# Mutating a minibinder against a Dialister micraerophilus NlpC/P60 protein

A phenylalanine juts from a strand of the target, an NlpC/P60 family protein from Dialister micraerophilus, and side chains of a 67-residue minibinder gather around it. All structures here are computed, and every change in binding is predicted rather than measured.

Target: MIEYEDLLDIPYKHNGRDKNGIDCYGLVVEVFKRYGIKVPEYQAPYHDYKKINDLYMEDTNNGIWEKTHYTETAPPLAVAMRLGSSVVNHIGVYIGDNKIIHCTENFNVSVFDNTSPQYKRLIVGYYKLRGVQ

Starting design: MSYSQEEKGIFVNDLKKLEEFLKELGVPEDQIKIVLEDAKKYPGDTLVMVRYNPETGKLKFNIIPLN

A model of the two together, with the target as the first chain:
Amino acid sequence: MIEYEDLLDIPYKHNGRDKNGIDCYGLVVEVFKRYGIKVPEYQAPYHDYKKINDLYMEDTNNGIWEKTHYTETAPPLAVAMRLGSSVVNHIGVYIGDNKIIHCTENFNVSVFDNTSPQYKRLIVGYYKLRGVQ
Amino acid sequence: MSYSQEEKGIFVNDLKKLEEFLKELGVPEDQIKIVLEDAKKYPGDTLVMVRYNPETGKLKFNIIPLN
């Protein structure tokens, strides 16, 4: 499992990509980098839920991301979630040891247990980079 | 319970259950009262996310209304 404790409490910042501020995809970029994996670069408008949803929910065979599960594929895994939404609007990273790291606007970077019943209900799926993992 | 920096969450439709959850995490009564007062502002079900660090006494929480 990678070292992640220095990422905790980094403040949320729309399109942030560093320790002064990071958004949910910026955290994905940083965590995958710690595993030696480069993810697609993209900038999204603030709260572009459709683009997040299109990347993870609707493209399992021809997209960049392949749906999997944390019991089948070693970390890192992108984790698509619904936070107070009927569609995927949030993304975190499974980093092993039943931990998902994520960044939310009013809570900043934090870690939760992905086996917790409360969080299991929010998770739509786990994704690996096709052809890389 | 794994502590210090791990986020915990609860689906809340009853402030009494939120209070019990916070007590189980070891949150002091004065801080519990603050969370309950804030949660009262939401008429429906919520997800309450909490991190409590007993070494620093620092509590973070966020309340997300459910649609």

That residue is target Phe107, met by binder Glu7, Met49, Arg51, Lys60 and Asn62. Nearby, binder Phe11 rests on a target helix. Each variant is made from the working design, the best so far, and all mutations are in the binder.

## Glu7→Tyr, Lys60→Arg, Asn67→Lys

This variant is expected to be a far weaker binder than the start, and it has no reliable placement on the target. Glu7 normally hydrogen-bonds to target His102, Ser110 and Tyr119, an arrangement a bulky, neutral tyrosine probably cannot reproduce. Lys60, salt-bridged to target Asp9, and the peripheral Asn67 also change, so the cause is not isolated.

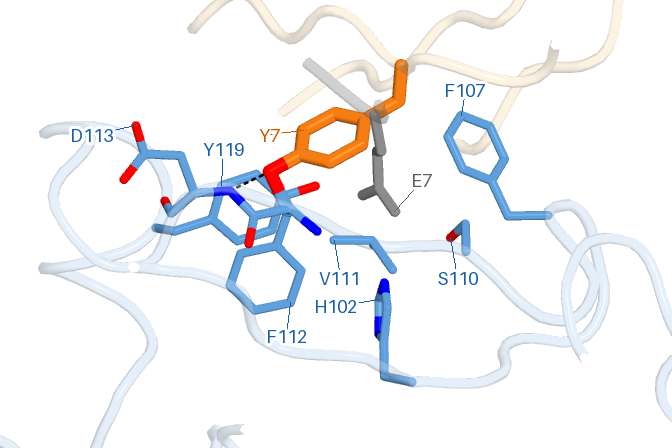
Glu7→Tyr, with the old side chain gray, the new one orange, and target residues including His102, Ser110 and Tyr119 blue. The close-ups each come from a single predicted structure, whose polar contacts are dashed; the text counts only contacts that most of the models share.

## Lys8→Tyr, Arg51→Met

Predicted binding is about the same, and the start remains the working design. Either side chain at position 8 only grazes target Tyr119. Met51 gives up the salt bridge to target Asp9 but still lies against Phe107 and Ser110. Binder Gln5 may compensate, gaining contact with target Asp9 and hydrogen bonds to the backbone of Phe107 and Val109.

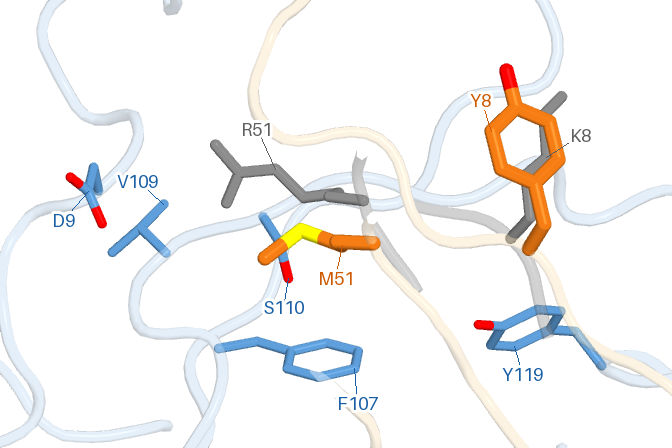
Arg51→Met and Lys8→Tyr with target Asp9, Phe107, Ser110 and Tyr119.

## Gln5→Pro, Leu47→Phe

The pair is expected to make a far stronger binder, and it becomes the working design. Leu47 hardly reaches target Leu122, whereas Phe47 sits against both Tyr119 and Leu122, plausibly filling a hydrophobic gap. The backbone of binder Gly9 gains a hydrogen bond to target Tyr119, and binder Ile10 meets target Gln118. Pro5 has no persistent contact here but may stiffen its loop, so either mutation could contribute.

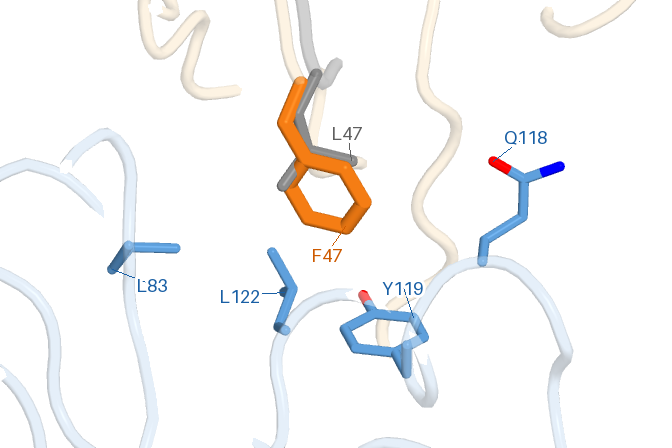
Leu47→Phe with target Leu83, Gln118, Tyr119 and Leu122.

## Glu6→Arg, Glu7→Lys, Met49→Phe

A much weaker binder is expected, with no dependable bound structure. In the working design, Glu6 forms a salt bridge with target Lys99, and Met49 touches target Thr104 and Phe107. Reversing both charges probably spoils that bridge and Glu7's hydrogen bonds, since lysine cannot accept them. The effect of Phe49 cannot be separated.

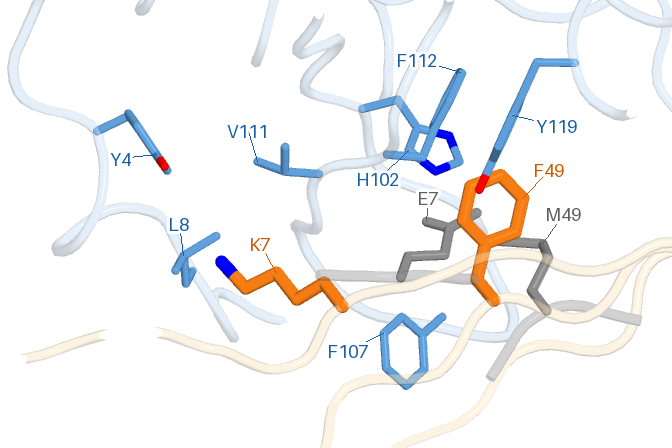
Glu7→Lys and Met49→Phe with target His102, Phe107, Phe112 and Tyr119.

## Glu7→Ala, Phe47→Ile

This combination is expected to be a weaker binder and is set aside. Ala7 keeps the backbone hydrogen bond to target Val111 but loses the side-chain bonds to His102, Ser110 and Tyr119. Ile47 still reaches the target helix, though no longer Tyr119. Both mutations thus withdraw from the same tyrosine, which may explain the decline.

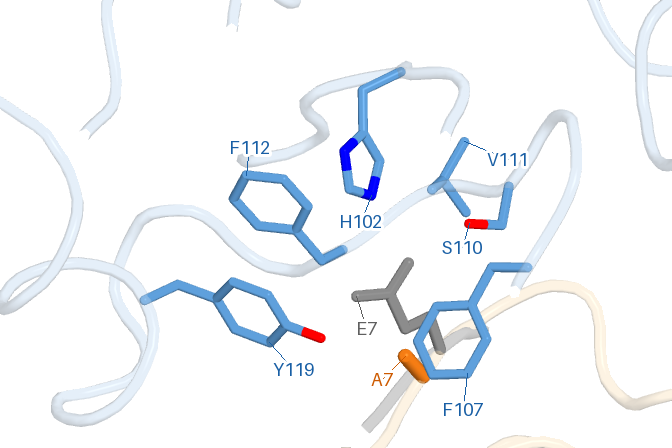
Glu7→Ala with target His102, Ser110, Val111 and Tyr119.

## Glu7→Arg, Phe11→Leu, Lys60→Leu

Here the expectation is a far weaker binder, whose position on the target is uncertain. Arginine brings a long, positive side chain to a site that held a carboxylate. The variant also removes Phe11's ring from target Gln118, Arg121 and Leu122, and Lys60's charge from beside target Asp9. Any of these could contribute.

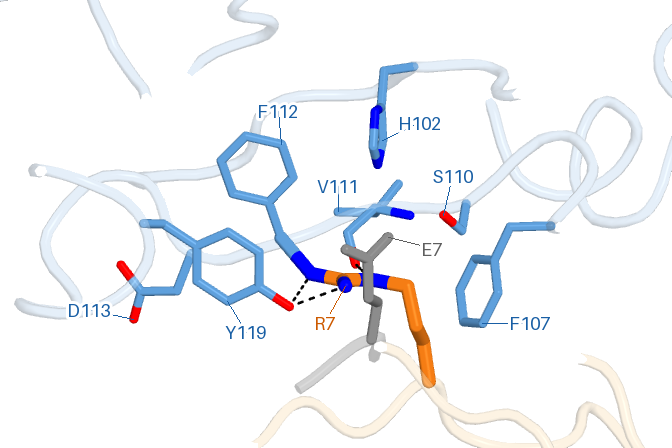
Glu7→Arg with target His102, Ser110, Asp113 and Tyr119.

## Pro28→Leu, Glu37→Asp, Met49→Arg

The variant is expected to be a stronger binder, and all three mutations carry forward. Arg49 preserves methionine's packing against target Thr104 and Phe107 and adds a hydrogen bond to Thr104. A long aliphatic stem with a polar tip seems suited to a ring beside a hydroxyl. Positions 28 and 37 make no lasting target contact, so Arg49 is the likeliest contributor, though it is not tested alone.

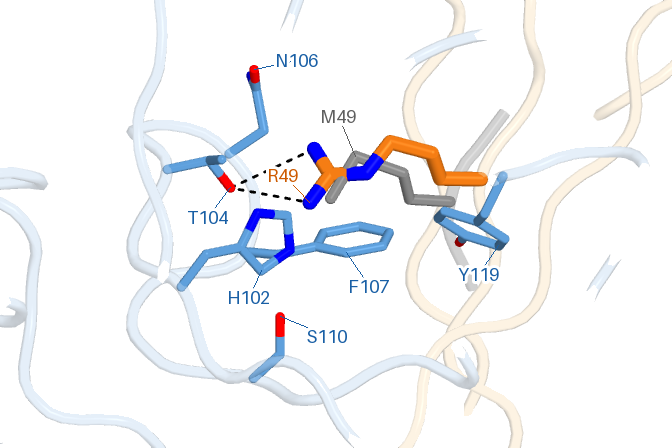
Met49→Arg with target Thr104, Asn106 and Phe107.

## Phe11→Val, Val50→Ile

These mutations are expected to give a much weaker binder, and no convincing complex emerges. Short, branched valine probably cannot cover target Gln118, Arg121 and Leu122 as Phe11 does. Val50 only brushes target Phe107, although enlarging it could disturb the binder's own packing.

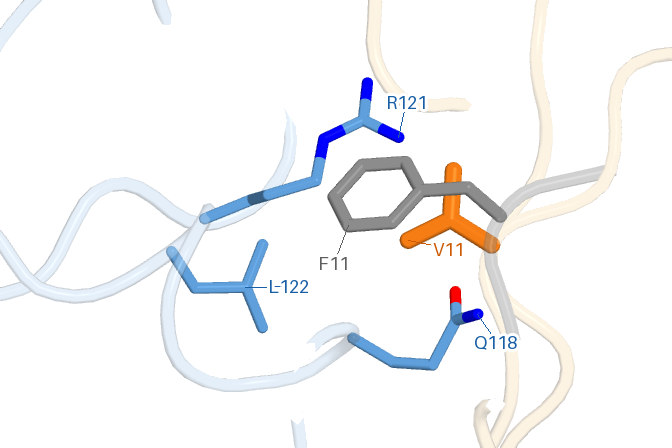
Phe11→Val with target Gln118, Arg121 and Leu122.

## Phe11→Leu, Lys60→Phe

A far weaker binder is again expected. Leu11 only skims target Gln118 and Arg121, the binder shifts, and its Ile10 loses contact with Gln118. Phe60 lies against target Phe107 just as lysine does, which points to the missing ring at position 11 as the more probable cause.

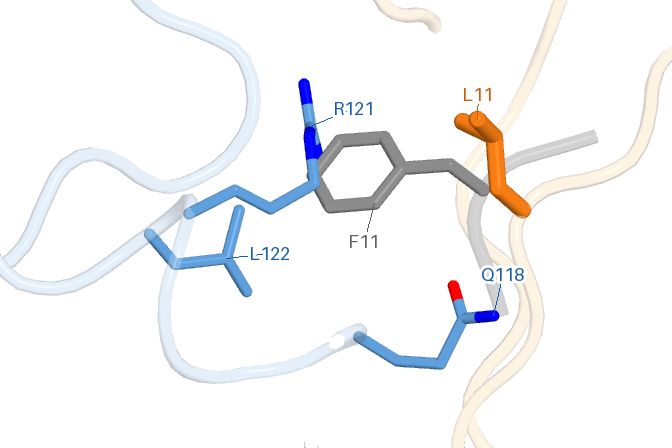
Phe11→Leu with target Gln118, Arg121 and Leu122.

## Ile10→Ala, Arg49→Glu

This pair is expected to be a much weaker binder and cannot be placed with confidence. Alanine is probably too short to replace Ile10 against target Gln118. Glutamate is shorter than arginine and oppositely charged, and it cannot donate a hydrogen bond to target Thr104.

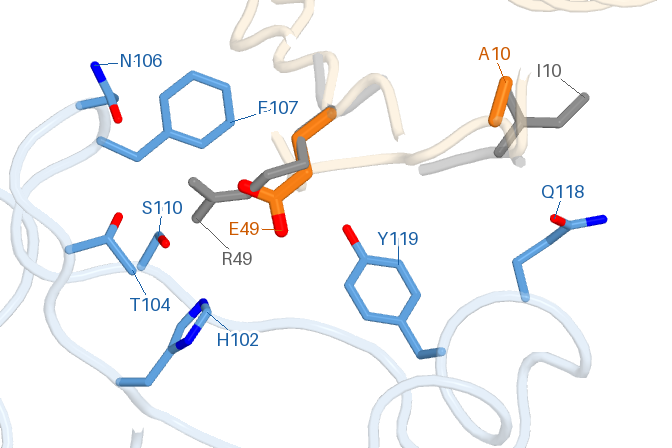
Arg49→Glu and Ile10→Ala with target Thr104, Phe107 and Gln118.

## Glu6→Asp, Phe11→Leu, Arg51→Met

The prediction is for a far weaker binder with no settled binding mode. Glu6, now resting on target Val111, is shortened, and Arg51's bridge to target Asp9 is removed. Met51 is tolerated in an earlier background, while every variant with Leu11 fares badly, so suspicion falls mainly on lost packing against the target helix.

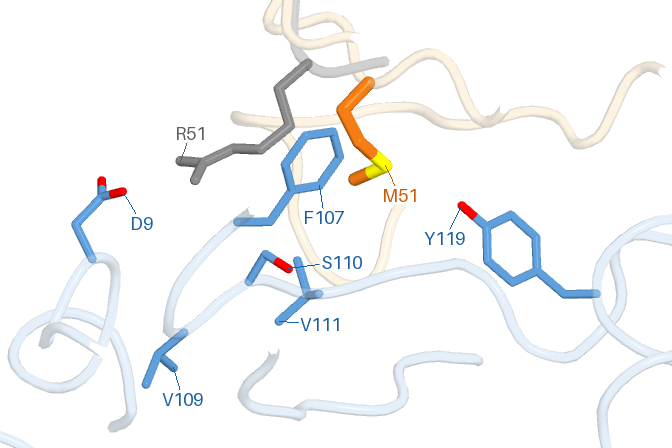
Arg51→Met with target Asp9, Phe107 and Ser110.

## Gly9→Ala, Arg51→Lys, Phe61→Trp

Neither a stronger nor a weaker binder is expected, and the working design stands. Lys51 retains the salt bridge to target Asp9 and contact with Phe107. Ala9 trades a backbone hydrogen bond to target Tyr119 for packing on Gln118 and Tyr119. The backbone of Trp61 bonds to target Asn106, while binder Ile10 leaves Gln118. Gains and losses may cancel.

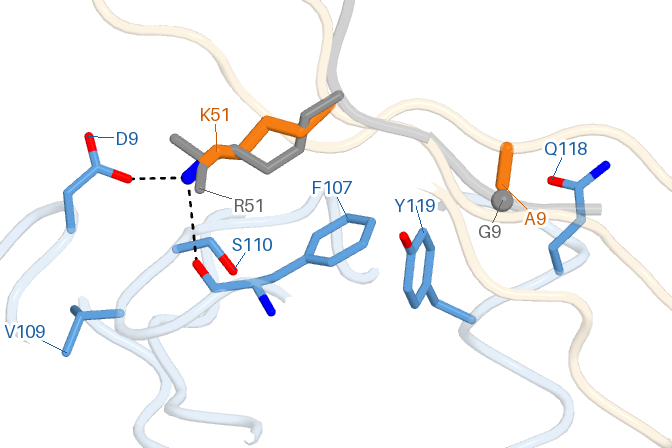
Arg51→Lys and Gly9→Ala with target Asp9, Phe107, Gln118 and Tyr119.

## Arg49→Glu, Phe61→Trp, Asn62→His

Together these are expected to yield a far weaker binder, without a trustworthy pose. Arg49 and Asn62 both normally flank target Phe107. Trp61 is tolerated in the preceding variant, so Glu49 is again a plausible culprit, although the larger His62 may also fit poorly.

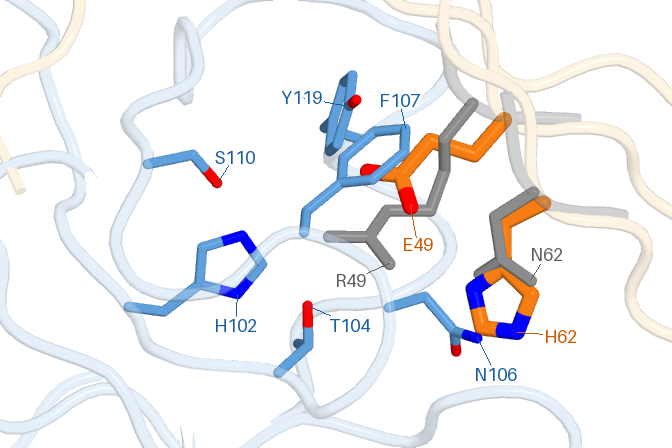
Arg49→Glu and Asn62→His with target Thr104, Asn106 and Phe107.

## Glu7→Asp, Arg49→Lys

Both charges are preserved, yet the variant is expected to be a much weaker binder. Asp7, one methylene shorter, still bonds to target Ser110 but misses His102 and Tyr119 and loses contact with Phe112. Lys49 keeps the hydrogen bond to target Thr104 but not the packing against it. Reach and shape appear to matter beyond charge.

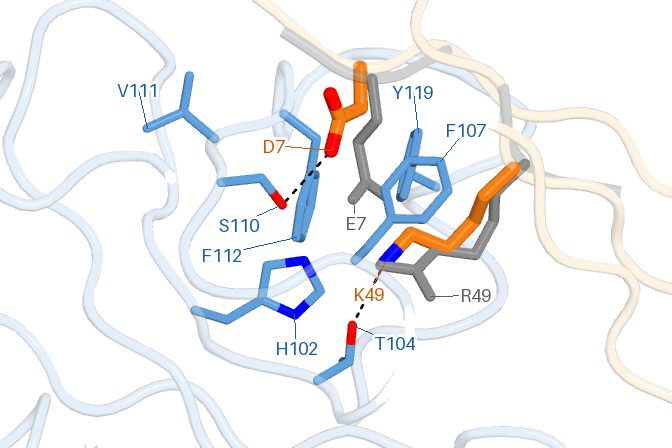
Glu7→Asp and Arg49→Lys with target His102, Thr104, Ser110 and Tyr119.

## Phe11→Lys, Arg51→Glu

The expected result is a far weaker binder with no well-defined position. In the existing geometry, Lys11 would replace a ring with a positive charge near target Arg121, and Glu51 would face target Asp9. Repulsion at either site is a reasonable inference.

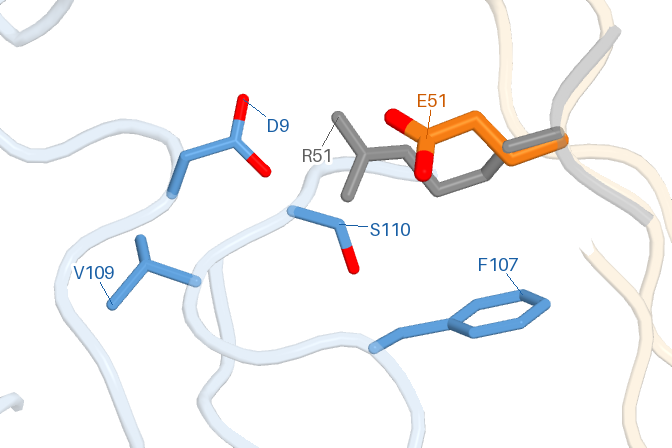
Arg51→Glu with target Asp9, Phe107, Val109 and Ser110.

## Ser2→Glu, Lys23→Arg

This variant is expected to be a stronger binder and becomes the working design. Position 2 lies in a loop and position 23 in the binder's first helix. Neither holds a steady contact with the target before or after, so the contacts do not explain the gain.

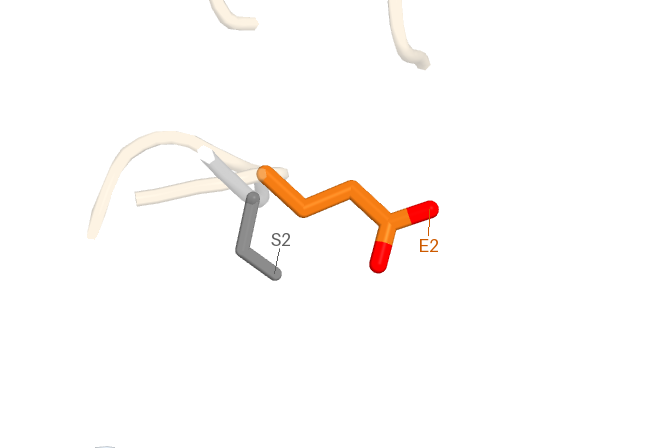
Ser2→Glu, with no target residue near enough to draw.

## Glu7→Leu, Phe11→Trp

A much weaker binder is expected, and no reliable complex forms in the prediction. Leucine's side chain cannot hydrogen-bond to target His102, Ser110 or Tyr119. Tryptophan may fit the target helix less well than phenylalanine, but the change at position 7 obscures its effect.

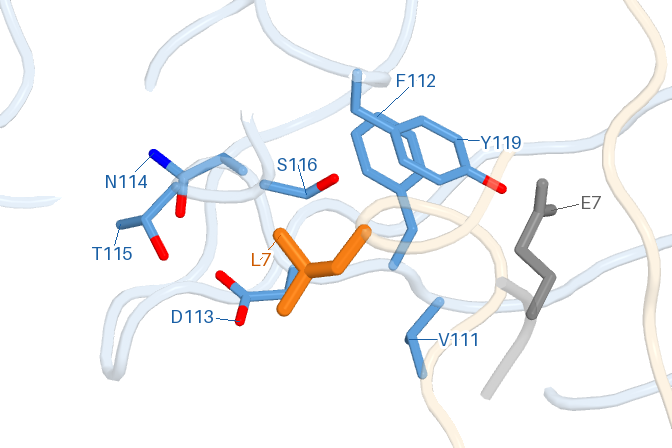
Glu7→Leu with target Val111, Phe112, Asp113 and Tyr119.

## The final design and what the target wants

The best design carries Ser2→Glu, Gln5→Pro, Lys23→Arg, Pro28→Leu, Glu37→Asp, Leu47→Phe and Met49→Arg. It is expected to be a far stronger binder than the start, and its interface is confidently predicted.

Final design: MEYSPEEKGIFVNDLKKLEEFLRELGVLEDQIKIVLDDAKKYPGDTFVRVRYNPETGKLKFNIIPLN

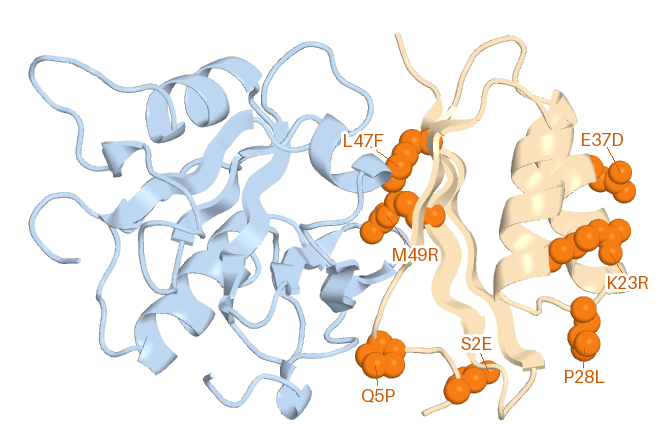
The final complex, with the target pale blue, the binder pale orange and side chains that differ from the start as orange spheres.

The predictions favor glutamate at binder position 7, long enough to reach target His102, Ser110 and Tyr119 while its backbone pairs with Val111. Against the target helix bearing Gln118, Tyr119, Arg121 and Leu122, they favor phenylalanines at binder positions 11 and 47. Around target Phe107 they favor long side chains: arginine at 49, which also bonds to target Thr104, and arginine at 51, where lysine or methionine can be tolerated.

They disfavor replacing binder Glu7, even with aspartate, putting aliphatic or charged residues at 11, and placing glutamate at 49 or 51. Because every variant combines mutations, these preferences are inferred from patterns across variants.